Antibody Fv variants against a Lysinibacillus phage minor head protein

The target is a phage minor head protein from Lysinibacillus, possibly a single domain of it.

Target sequence: MTFDRQQVAKEKLEKAQKANSEGVLMSFSVNTMLDERVRPECAKFEGSKASVEDAIIGVNHPPFYKDCRCFATYSIEGIQKK

Starting Fv, with heavy (H:) and light (L:) chains each numbered sequentially: VH: QVQLVQSGAEVKKPGSSVKVSCKASGGTLSNSAISWVRQAPGQGLEWMGWINLVLDTANYAQKFQGRVIITADESSNTAYMELNSLKSEDTAVYYCAKIGAHPDSSDPRRPTPVIDIWGQGTMVTVSS VL: DIVLTQTPLSLPVSLGDQASISCRSSQSLLYSNGNNRLHWYLQKPGQSPKLLIYKVSNRASGVPDRFSGSGSGTDFTLKISRVEAEDLGVYFCSQLDQEYGATFGAGTKLELK

Computed backbone of the complex, before any changes:
Amino acid sequence: MTFDRQQVAKEKLEKAQKANSEGVLMSFSVNTMLDERVRPECAKFEGSKASVEDAIIGVNHPPFYKDCRCFATYSIEGIQKK
Amino acid sequence: QVQLVQSGAEVKKPGSSVKVSCKASGGTLSNSAISWVRQAPGQGLEWMGWINLVLDTANYAQKFQGRVIITADESSNTAYMELNSLKSEDTAVYYCAKIGAHPDSSDPRRPTPVIDIWGQGTMVTVSS
Amino acid sequence: DIVLTQTPLSLPVSLGDQASISCRSSQSLLYSNGNNRLHWYLQKPGQSPKLLIYKVSNRASGVPDRFSGSGSGTDFTLKISRVEAEDLGVYFCSQLDQEYGATFGAGTKLELK
């Protein structure tokens, strides 16, 4: 079974961004693997949180590099009336 | 800390192509994206497109679609922009610019992507 | 497509003056959770642009506190409380969006009278 972290992250983010555009306001939080293999460019984002509208994979949303083990979790911040 | 150093000025004939390089030093491009922006003499800034280094995907402004190719070589820490079928109107300074994450002053754990660091620019002159 | 309109295009000043530069967006830049994605750059003569202010009011590292930004939605303002010689150059407002890419205003040239 082939696992593509970049593709999984992209699909999860796109689903959250779609929900956000439909009025379910979404944020993401960055979770690092808490071990000695975590690179500084990932570690600095531990616990960071932002709107899914601000997310750019590789910049503020994991993966931050091609073999990055960090992942995002998503939260509902509210419901926007239209 | 990170600096973007671009290749030198070029003089080109109409119909030819140019490929400008952008090498990062003092850091890596691993948690960034690279945008390309040009500035014709006496004019403002015109976004051409960008490349996401983690996803290996490029997106282009509609005006340049079909004429511009943006690539990166992670092993050399270098991004490239190639512009084809040059016209005199393409005479400009071409900049690479890094998109990085910056903390919010009200909440430092809320990083925002923004173009933060620019290369020195590469003058490309297209004349007969 | 997002269009940013700056006014004025040229702003002659004396050193020590207050200066104010306006940027208007064709679409609201107010995104979810209250973020406005409007940034300011300064291009000094002969130099590449440098980030000055991001997300309306956040000063980039090394930017003095005489620079301030304000606004929301479609209307934004950059103010300089006391213009110094190193502040001369062209100011650009900008936005960055995953869907639309980057957009820049036409620029405001801050120059001596």

All structures and outcomes here are computed predictions, and none has been measured.

The first variant combines H:N31V and H:A33W in CDR-H1. H:N31 rests against target E41, while H:A33 only grazes V59 (unprefixed residues are the target's). Once these substitutions are introduced, the Fv becomes a weaker predicted binder than the starting design, which remains the incumbent. No reliable pose emerges. Tryptophan may be too large for the space beside V59, but the valine could also be responsible.

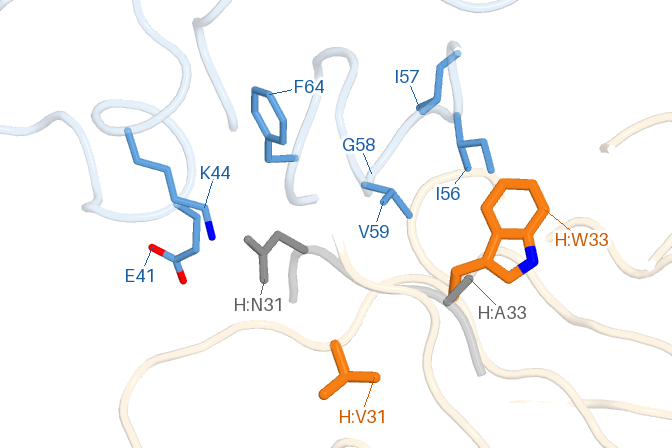
H:N31V and H:A33W near E41, I56 and V59, with old side chains in gray, new ones in orange and target residues in blue. Dashes in these pictures mark polar contacts in a single prediction; a bond that most other predictions lack is treated as absent in the text.

Next come H:P113R and L:Y31K. The CDR-H3 proline lies against D54, I56, V59 and N60, and the CDR-L1 tyrosine against E53. With these introduced, the predicted verdict is severe impairment, and the incumbent stays. The complex cannot be placed with confidence. Positive charges might seem suited to E53 and D54, but arginine replaces a compact ring on a partly hydrophobic patch and probably loosens the loop.

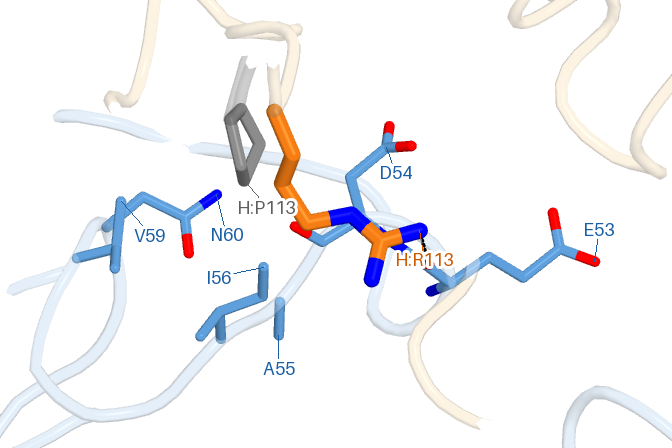
H:P113R with target D54, I56, V59 and N60.

H:L55Y, H:D56N and H:G100W are tried together. In CDR-H2, H:L55 contacts Q6 and I57 and H:D56 forms a salt bridge with K66, while H:G100 in CDR-H3 brushes V59. Once they are made, the Fv is expected to grip more loosely than the incumbent, so they are dropped. Without a dependable pose, aromatic crowding and the lost charge cannot be told apart as causes.

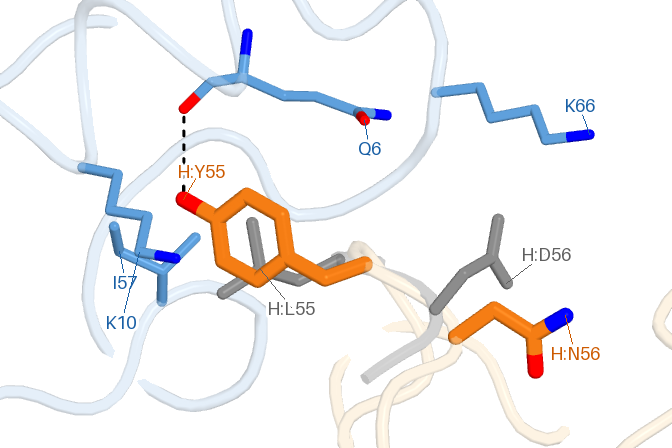
H:L55Y and H:D56N with target Q6, I57 and K66.

The next variant carries L:N33D and L:E99K. L:N33 in CDR-L1 just reaches S51, and L:E99 in CDR-L3 has no lasting target contact. The pair seems to help predicted binding, and this becomes the incumbent. The contacts do not explain the gain. L:D33 sits near the like-charged D54, L:K99 makes no steady contact, and although L:Y31 now leans on D54, the H:D56 salt bridge and the contacts of L:R37 with E53 disappear.

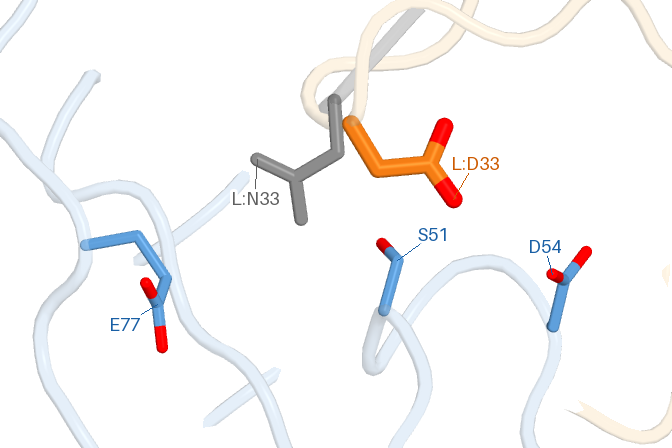
L:N33D with target S51, D54 and E77.

H:L55N and H:A101L replace the leucine against Q6 and I57 and the CDR-H3 alanine against F45 and V59. Predicted binding goes down relative to the incumbent, and neither is kept. H:N55 hydrogen-bonds to Q6 but leaves I57. H:L101 adds N60 to its contacts, while H:R109 loses its backbone hydrogen bond with K49. Lost hydrophobic cover on I57, or a CDR-H3 nudged by the larger residue, may outweigh the new contacts.

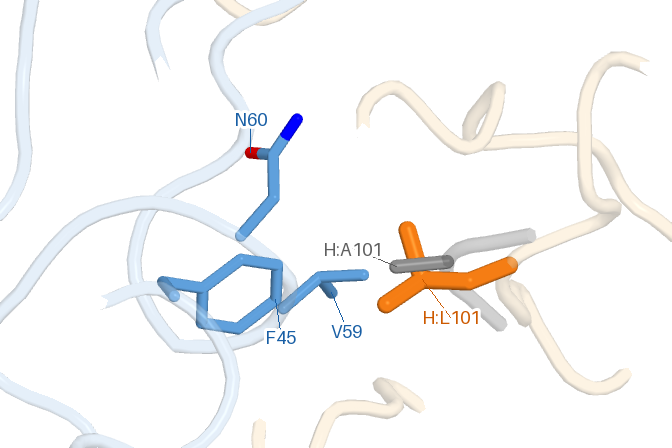
H:A101L with target F45, V59 and N60.

The following set is H:A33P, H:P111I and L:D33S. H:A33 grazes V59, L:D33 lies near D54, and H:P111 in CDR-H3 contacts F45 and S48 and bonds to N60 through its backbone. Introducing them is predicted to leave binding about as it was, so the incumbent stands. H:P33 settles onto V59. H:I111 keeps F45 and N60 and gains a backbone hydrogen bond with K49, plausibly using the amide hydrogen that proline lacks. L:S33 has no stable contact, and H:R110 approaches the like-charged K49, so gains and losses may cancel.

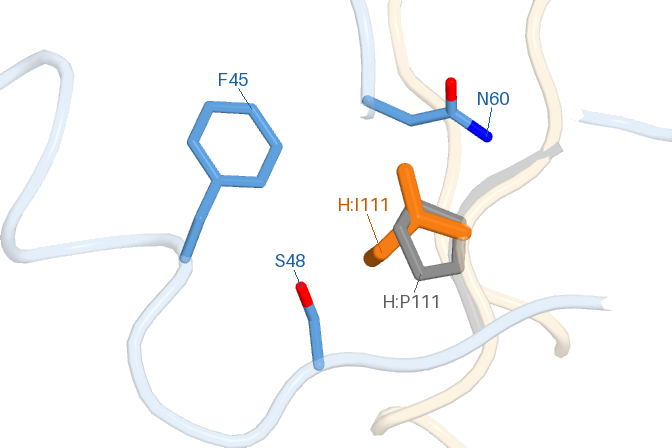
H:P111I with target F45, S48 and N60.

L:Y31H, L:D33T and L:Q98E all alter the light chain. L:Y31 covers E53 and D54, L:D33 is near D54, and L:Q98 in CDR-L3 hydrogen-bonds to Q17 and contacts I56. With these in place, the Fv becomes a weaker binder in the prediction, and the incumbent is retained. L:H31 bonds to D54 and L:T33 meets S51, but L:E98 only skims Q17 and A55. A carboxylate plausibly fits poorly between hydrophobic I56 and the acidic E53 and D54.

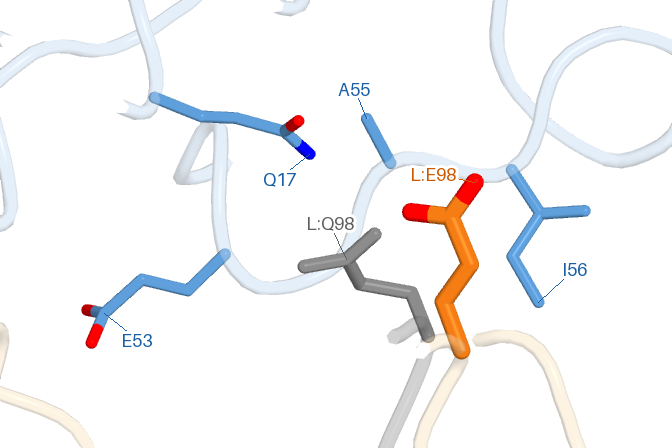
L:Q98E with target Q17, E53, A55 and I56.

H:A33L and H:G100M enlarge two residues at the edge of V59. If they are introduced, the computed verdict is essentially no change, and they are not carried forward. H:L33 reaches both I56 and V59, but H:W50 and L:Q98 lose I56, so the leucine may simply displace existing packing. H:M100 still hardly meets V59.

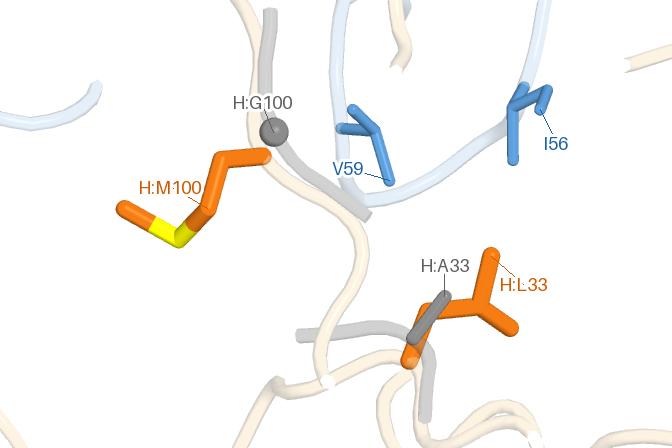
H:A33L and H:G100M with target I56 and V59.

H:L55F and L:Y31D change the leucine on Q6 and I57 and the tyrosine on E53 and D54. Once they are made, the modelled grip is looser than the incumbent's, and both are discarded. H:F55 trades I57 for P63, while H:V54 loses G58 and P63 and H:P113 loses D54. L:D31 contacts S51 and E53 but puts its charge near D54. Either displaced packing or repulsion could account for the decline, despite new CDR-L1 hydrogen bonds to S51.

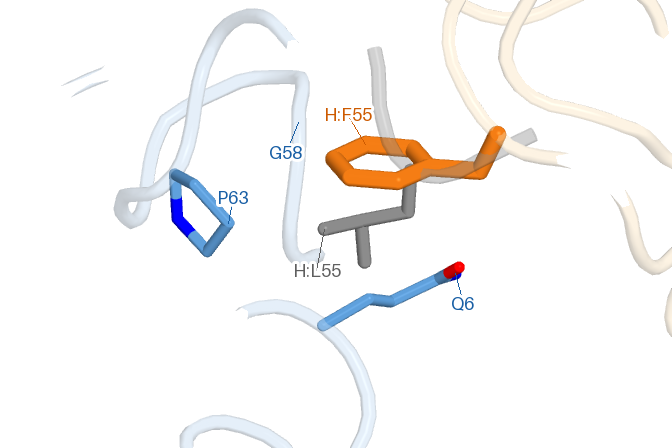
H:L55F with target Q6, G58 and P63, the old binder laid onto the new pose.

Next are H:N31D, at the asparagine against E41, and H:P113E, at the proline against D54, I56, V59 and N60. Together they seem to hurt predicted binding badly, and the incumbent is unchanged. No trustworthy pose is found. Both put an acid beside a target acid. However, this proline has now been replaced by either charge with a large loss each time, which suggests that its shape matters, though neither variant isolates it.

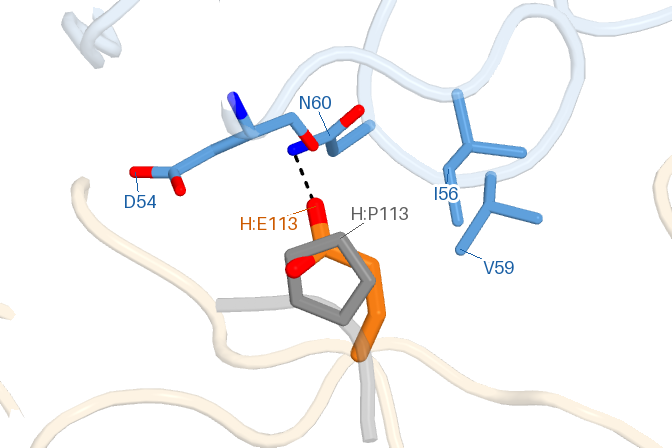
H:P113E with target D54, I56, V59 and N60.

L:Y31S and L:Q98S shrink the tyrosine over E53 and D54 and the glutamine that meets Q17 and I56. Predicted binding is flat against the incumbent, which stays. L:S31 makes only glancing contacts, and L:R37 loses its salt bridge to D54. L:S98 bonds to the E53 backbone and lies against D54 and I56. The closer fit of a small residue there may offset the losses.

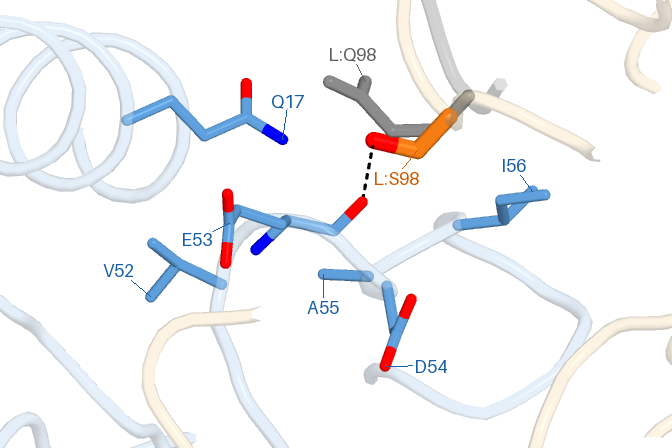
L:Q98S with target Q17, E53, D54 and I56.

H:R109H and L:R37S remove two arginines. H:R109 in CDR-H3 pairs backbone to backbone with K49, and L:R37 in CDR-L1 forms the salt bridge with D54. Introducing them is expected to leave binding intact, and the incumbent is kept. H:H109 preserves the K49 bond, as befits a main-chain interaction. L:S37 has no steady contact, so the salt bridge appears dispensable, perhaps compensated by new CDR-L1 bonds to the S51 and E53 backbone.

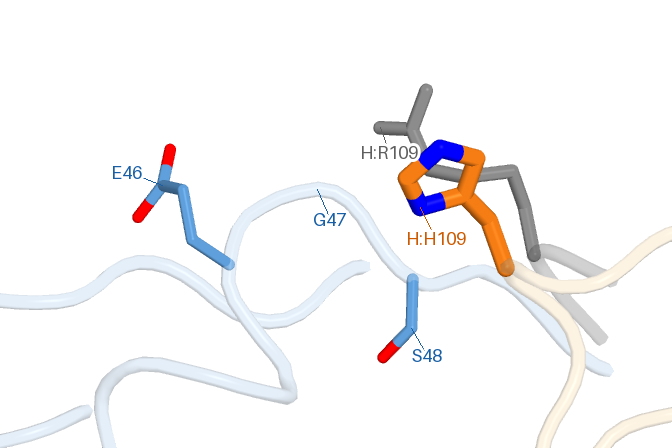
H:R109H with target E46, G47 and S48.

H:N31S, L:Y31H and L:R37T replace the residues on E41, on E53 and D54, and on D54, respectively. Once they are introduced, the Fv is predicted to be neither a tighter nor a weaker binder, and none is adopted. H:S31 skims the surface around E41, L:T37 hardly reaches D54, and L:H31 hydrogen-bonds to D54. Since histidine is tolerated here, the earlier loss with L:Y31H more likely came from L:Q98E or L:D33T.

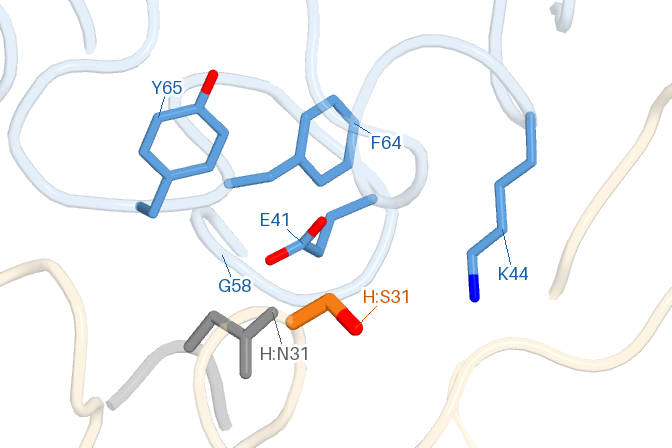
H:N31S with target E41, K44, G58 and F64.

The next pair is H:S32G and H:P111M. H:S32 in CDR-H1 has no persistent contact, while H:P111 touches F45 and S48 and bonds to N60. If they are introduced, the predicted verdict is improvement, and this variant becomes the incumbent. H:G32 forms a backbone hydrogen bond with G58. H:M111 keeps F45 and N60 and pairs with the K49 backbone, while salt bridges form from H:D107 to K49 and from H:D56 to K66. Isoleucine made the same backbone bond without a net gain, so methionine's flexibility, the glycine or both may make the difference.

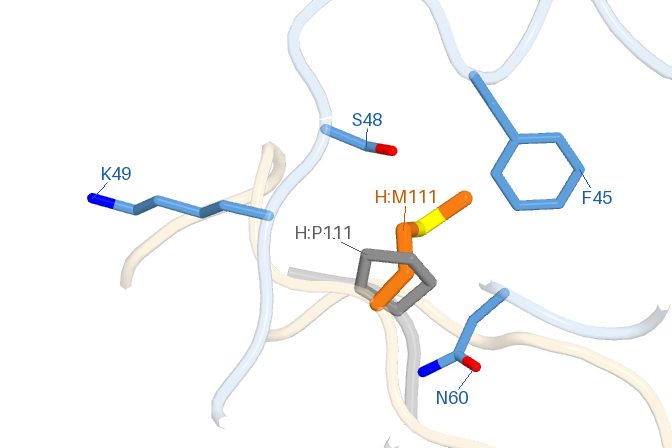
H:P111M with target F45, S48, K49 and N60.

H:A33V, L:Y31N and L:Q98A follow. H:A33 still grazes V59, L:Y31 covers E53 and D54, and L:Q98 meets Q17 and I56. Once these are made, the Fv is expected to grip more tightly than the incumbent, and it takes over. H:V33 packs against V59. L:N31 hydrogen-bonds to S51 and D54, and L:S32 gains a bond to N20. L:A98 pairs with the E53 backbone and nestles against D54, A55 and I56. The H:G32 bond and the L:R37 salt bridge are lost. Smaller light-chain residues probably allow a closer approach, but the credit is shared.

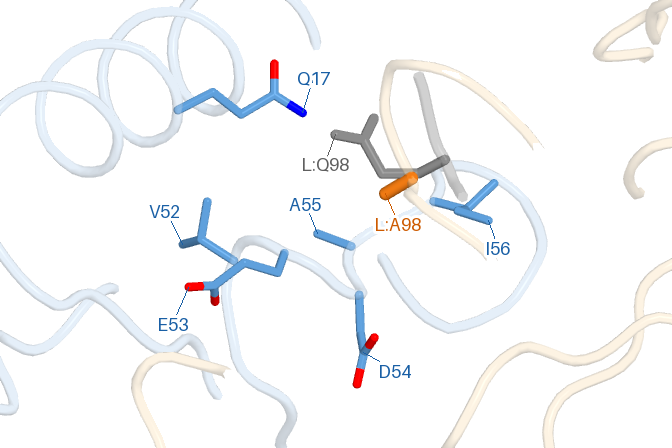
L:Q98A with target Q17, E53, D54, A55 and I56.

L:N31S, L:D33S and L:Y100T change the asparagine bonded to S51 and D54, the aspartate now against S51, and a CDR-L3 tyrosine without steady contact. They seem not to matter for predicted binding, so the incumbent remains. Both serines touch the target only lightly, L:T100 stays clear of it, and the H:G32 bond to G58 returns. The hydrogen bonds of L:N31 therefore appear not to be essential.

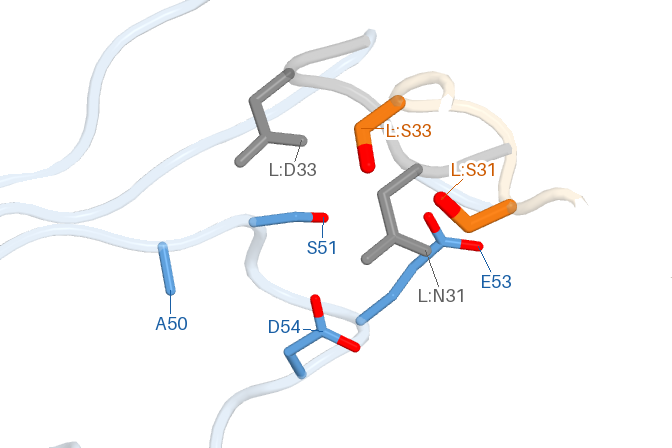
L:N31S and L:D33S with target S51, E53 and D54.

L:D33R and L:L96T replace the aspartate on S51 and a CDR-L3 leucine that brushes D54 and I56. Predicted binding is down against the incumbent, and neither is retained. L:R33 stretches across S51 to E77 without a salt bridge, and L:T96 loses touch with the target. L:S32 leaves L25, L:A98 leaves D54, and the H:D107 salt bridge breaks. The long arginine may shift the Fv, or the leucine may have supported its loop.

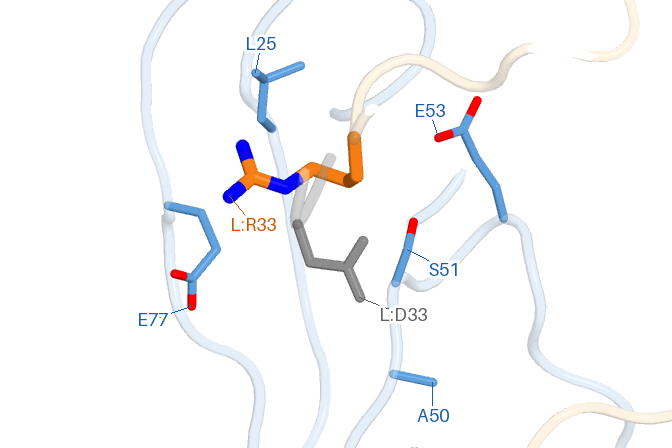
L:D33R with target L25, S51, E53 and E77.

H:L55I and H:G100K alter the leucine on Q6 and I57 and the glycine beside V59. Introducing them should leave modelled binding much the same, and the incumbent holds. H:I55 gives up Q6 but keeps I57, whereas asparagine and phenylalanine both left I57 in weaker variants. That contact is probably the more important one. H:K100 only skirts V59.

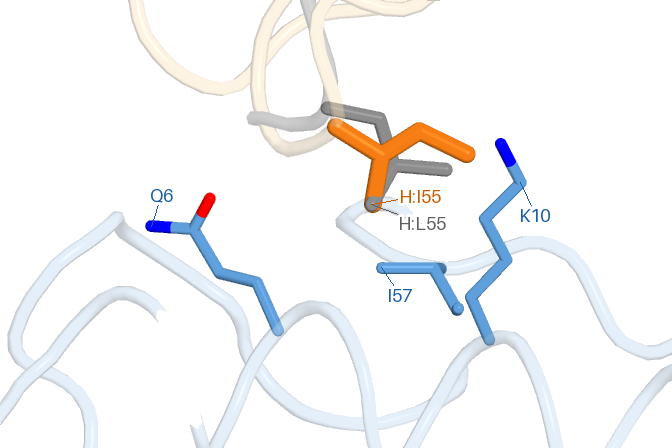
H:L55I with target Q6, K10 and I57.

The best design overall carries H:S32G, H:A33V, H:P111M, L:Y31N, L:N33D, L:Q98A and L:E99K. It is predicted to bind far better than the start, with a confidently modelled interface.

Final Fv: VH: QVQLVQSGAEVKKPGSSVKVSCKASGGTLSNGVISWVRQAPGQGLEWMGWINLVLDTANYAQKFQGRVIITADESSNTAYMELNSLKSEDTAVYYCAKIGAHPDSSDPRRMTPVIDIWGQGTMVTVSS VL: DIVLTQTPLSLPVSLGDQASISCRSSQSLLNSDGNNRLHWYLQKPGQSPKLLIYKVSNRASGVPDRFSGSGSGTDFTLKISRVEAEDLGVYFCSQLDAKYGATFGAGTKLELK

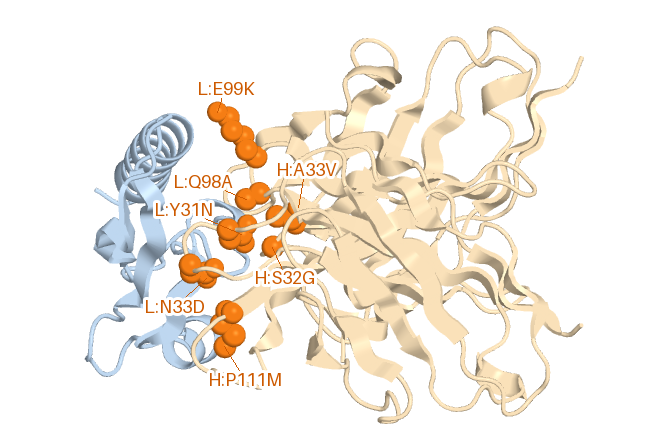
The final complex, with the target in pale blue, the binder in pale orange and side chains that differ from the start as orange spheres.

The predictions favor closely fitted hydrophobic cover over the target stretch from I56 to V59. H:W50 and H:P113 lie on I56, H:V54 and H:L55 on I57, and H:V33, H:I99 and H:A101 on V59, while H:N52 bonds to the I57 backbone. They favor keeping proline at H:113, leucine or isoleucine at H:55, a modest aliphatic residue at H:33 and alanine at H:101. At H:111, they favor a hydrophobic residue such as methionine that covers F45 and leaves its backbone free to pair with K49. H:D107 and H:D56 complement K49 and K66, although the K66 salt bridge comes and goes without tracking the outcome.

Around S51, E53 and D54, the predictions favor small, neutral residues that permit hydrogen bonds and backbone contact: asparagine or serine at L:31, serine at L:32 and alanine at L:98. L:K55 supplies a salt bridge to D54, and the one from L:R37 appears optional. Aspartate or serine is tolerated at L:33.

The predictions disfavor variants with a charge at H:113 or L:31, glutamate at L:98, arginine at L:33, aromatic residues at H:55, or tryptophan beside V59. Each was tried only alongside other substitutions, so these cautions are inferences. Overall, they favor fit and backbone hydrogen bonding over added bulk or simple charge matching.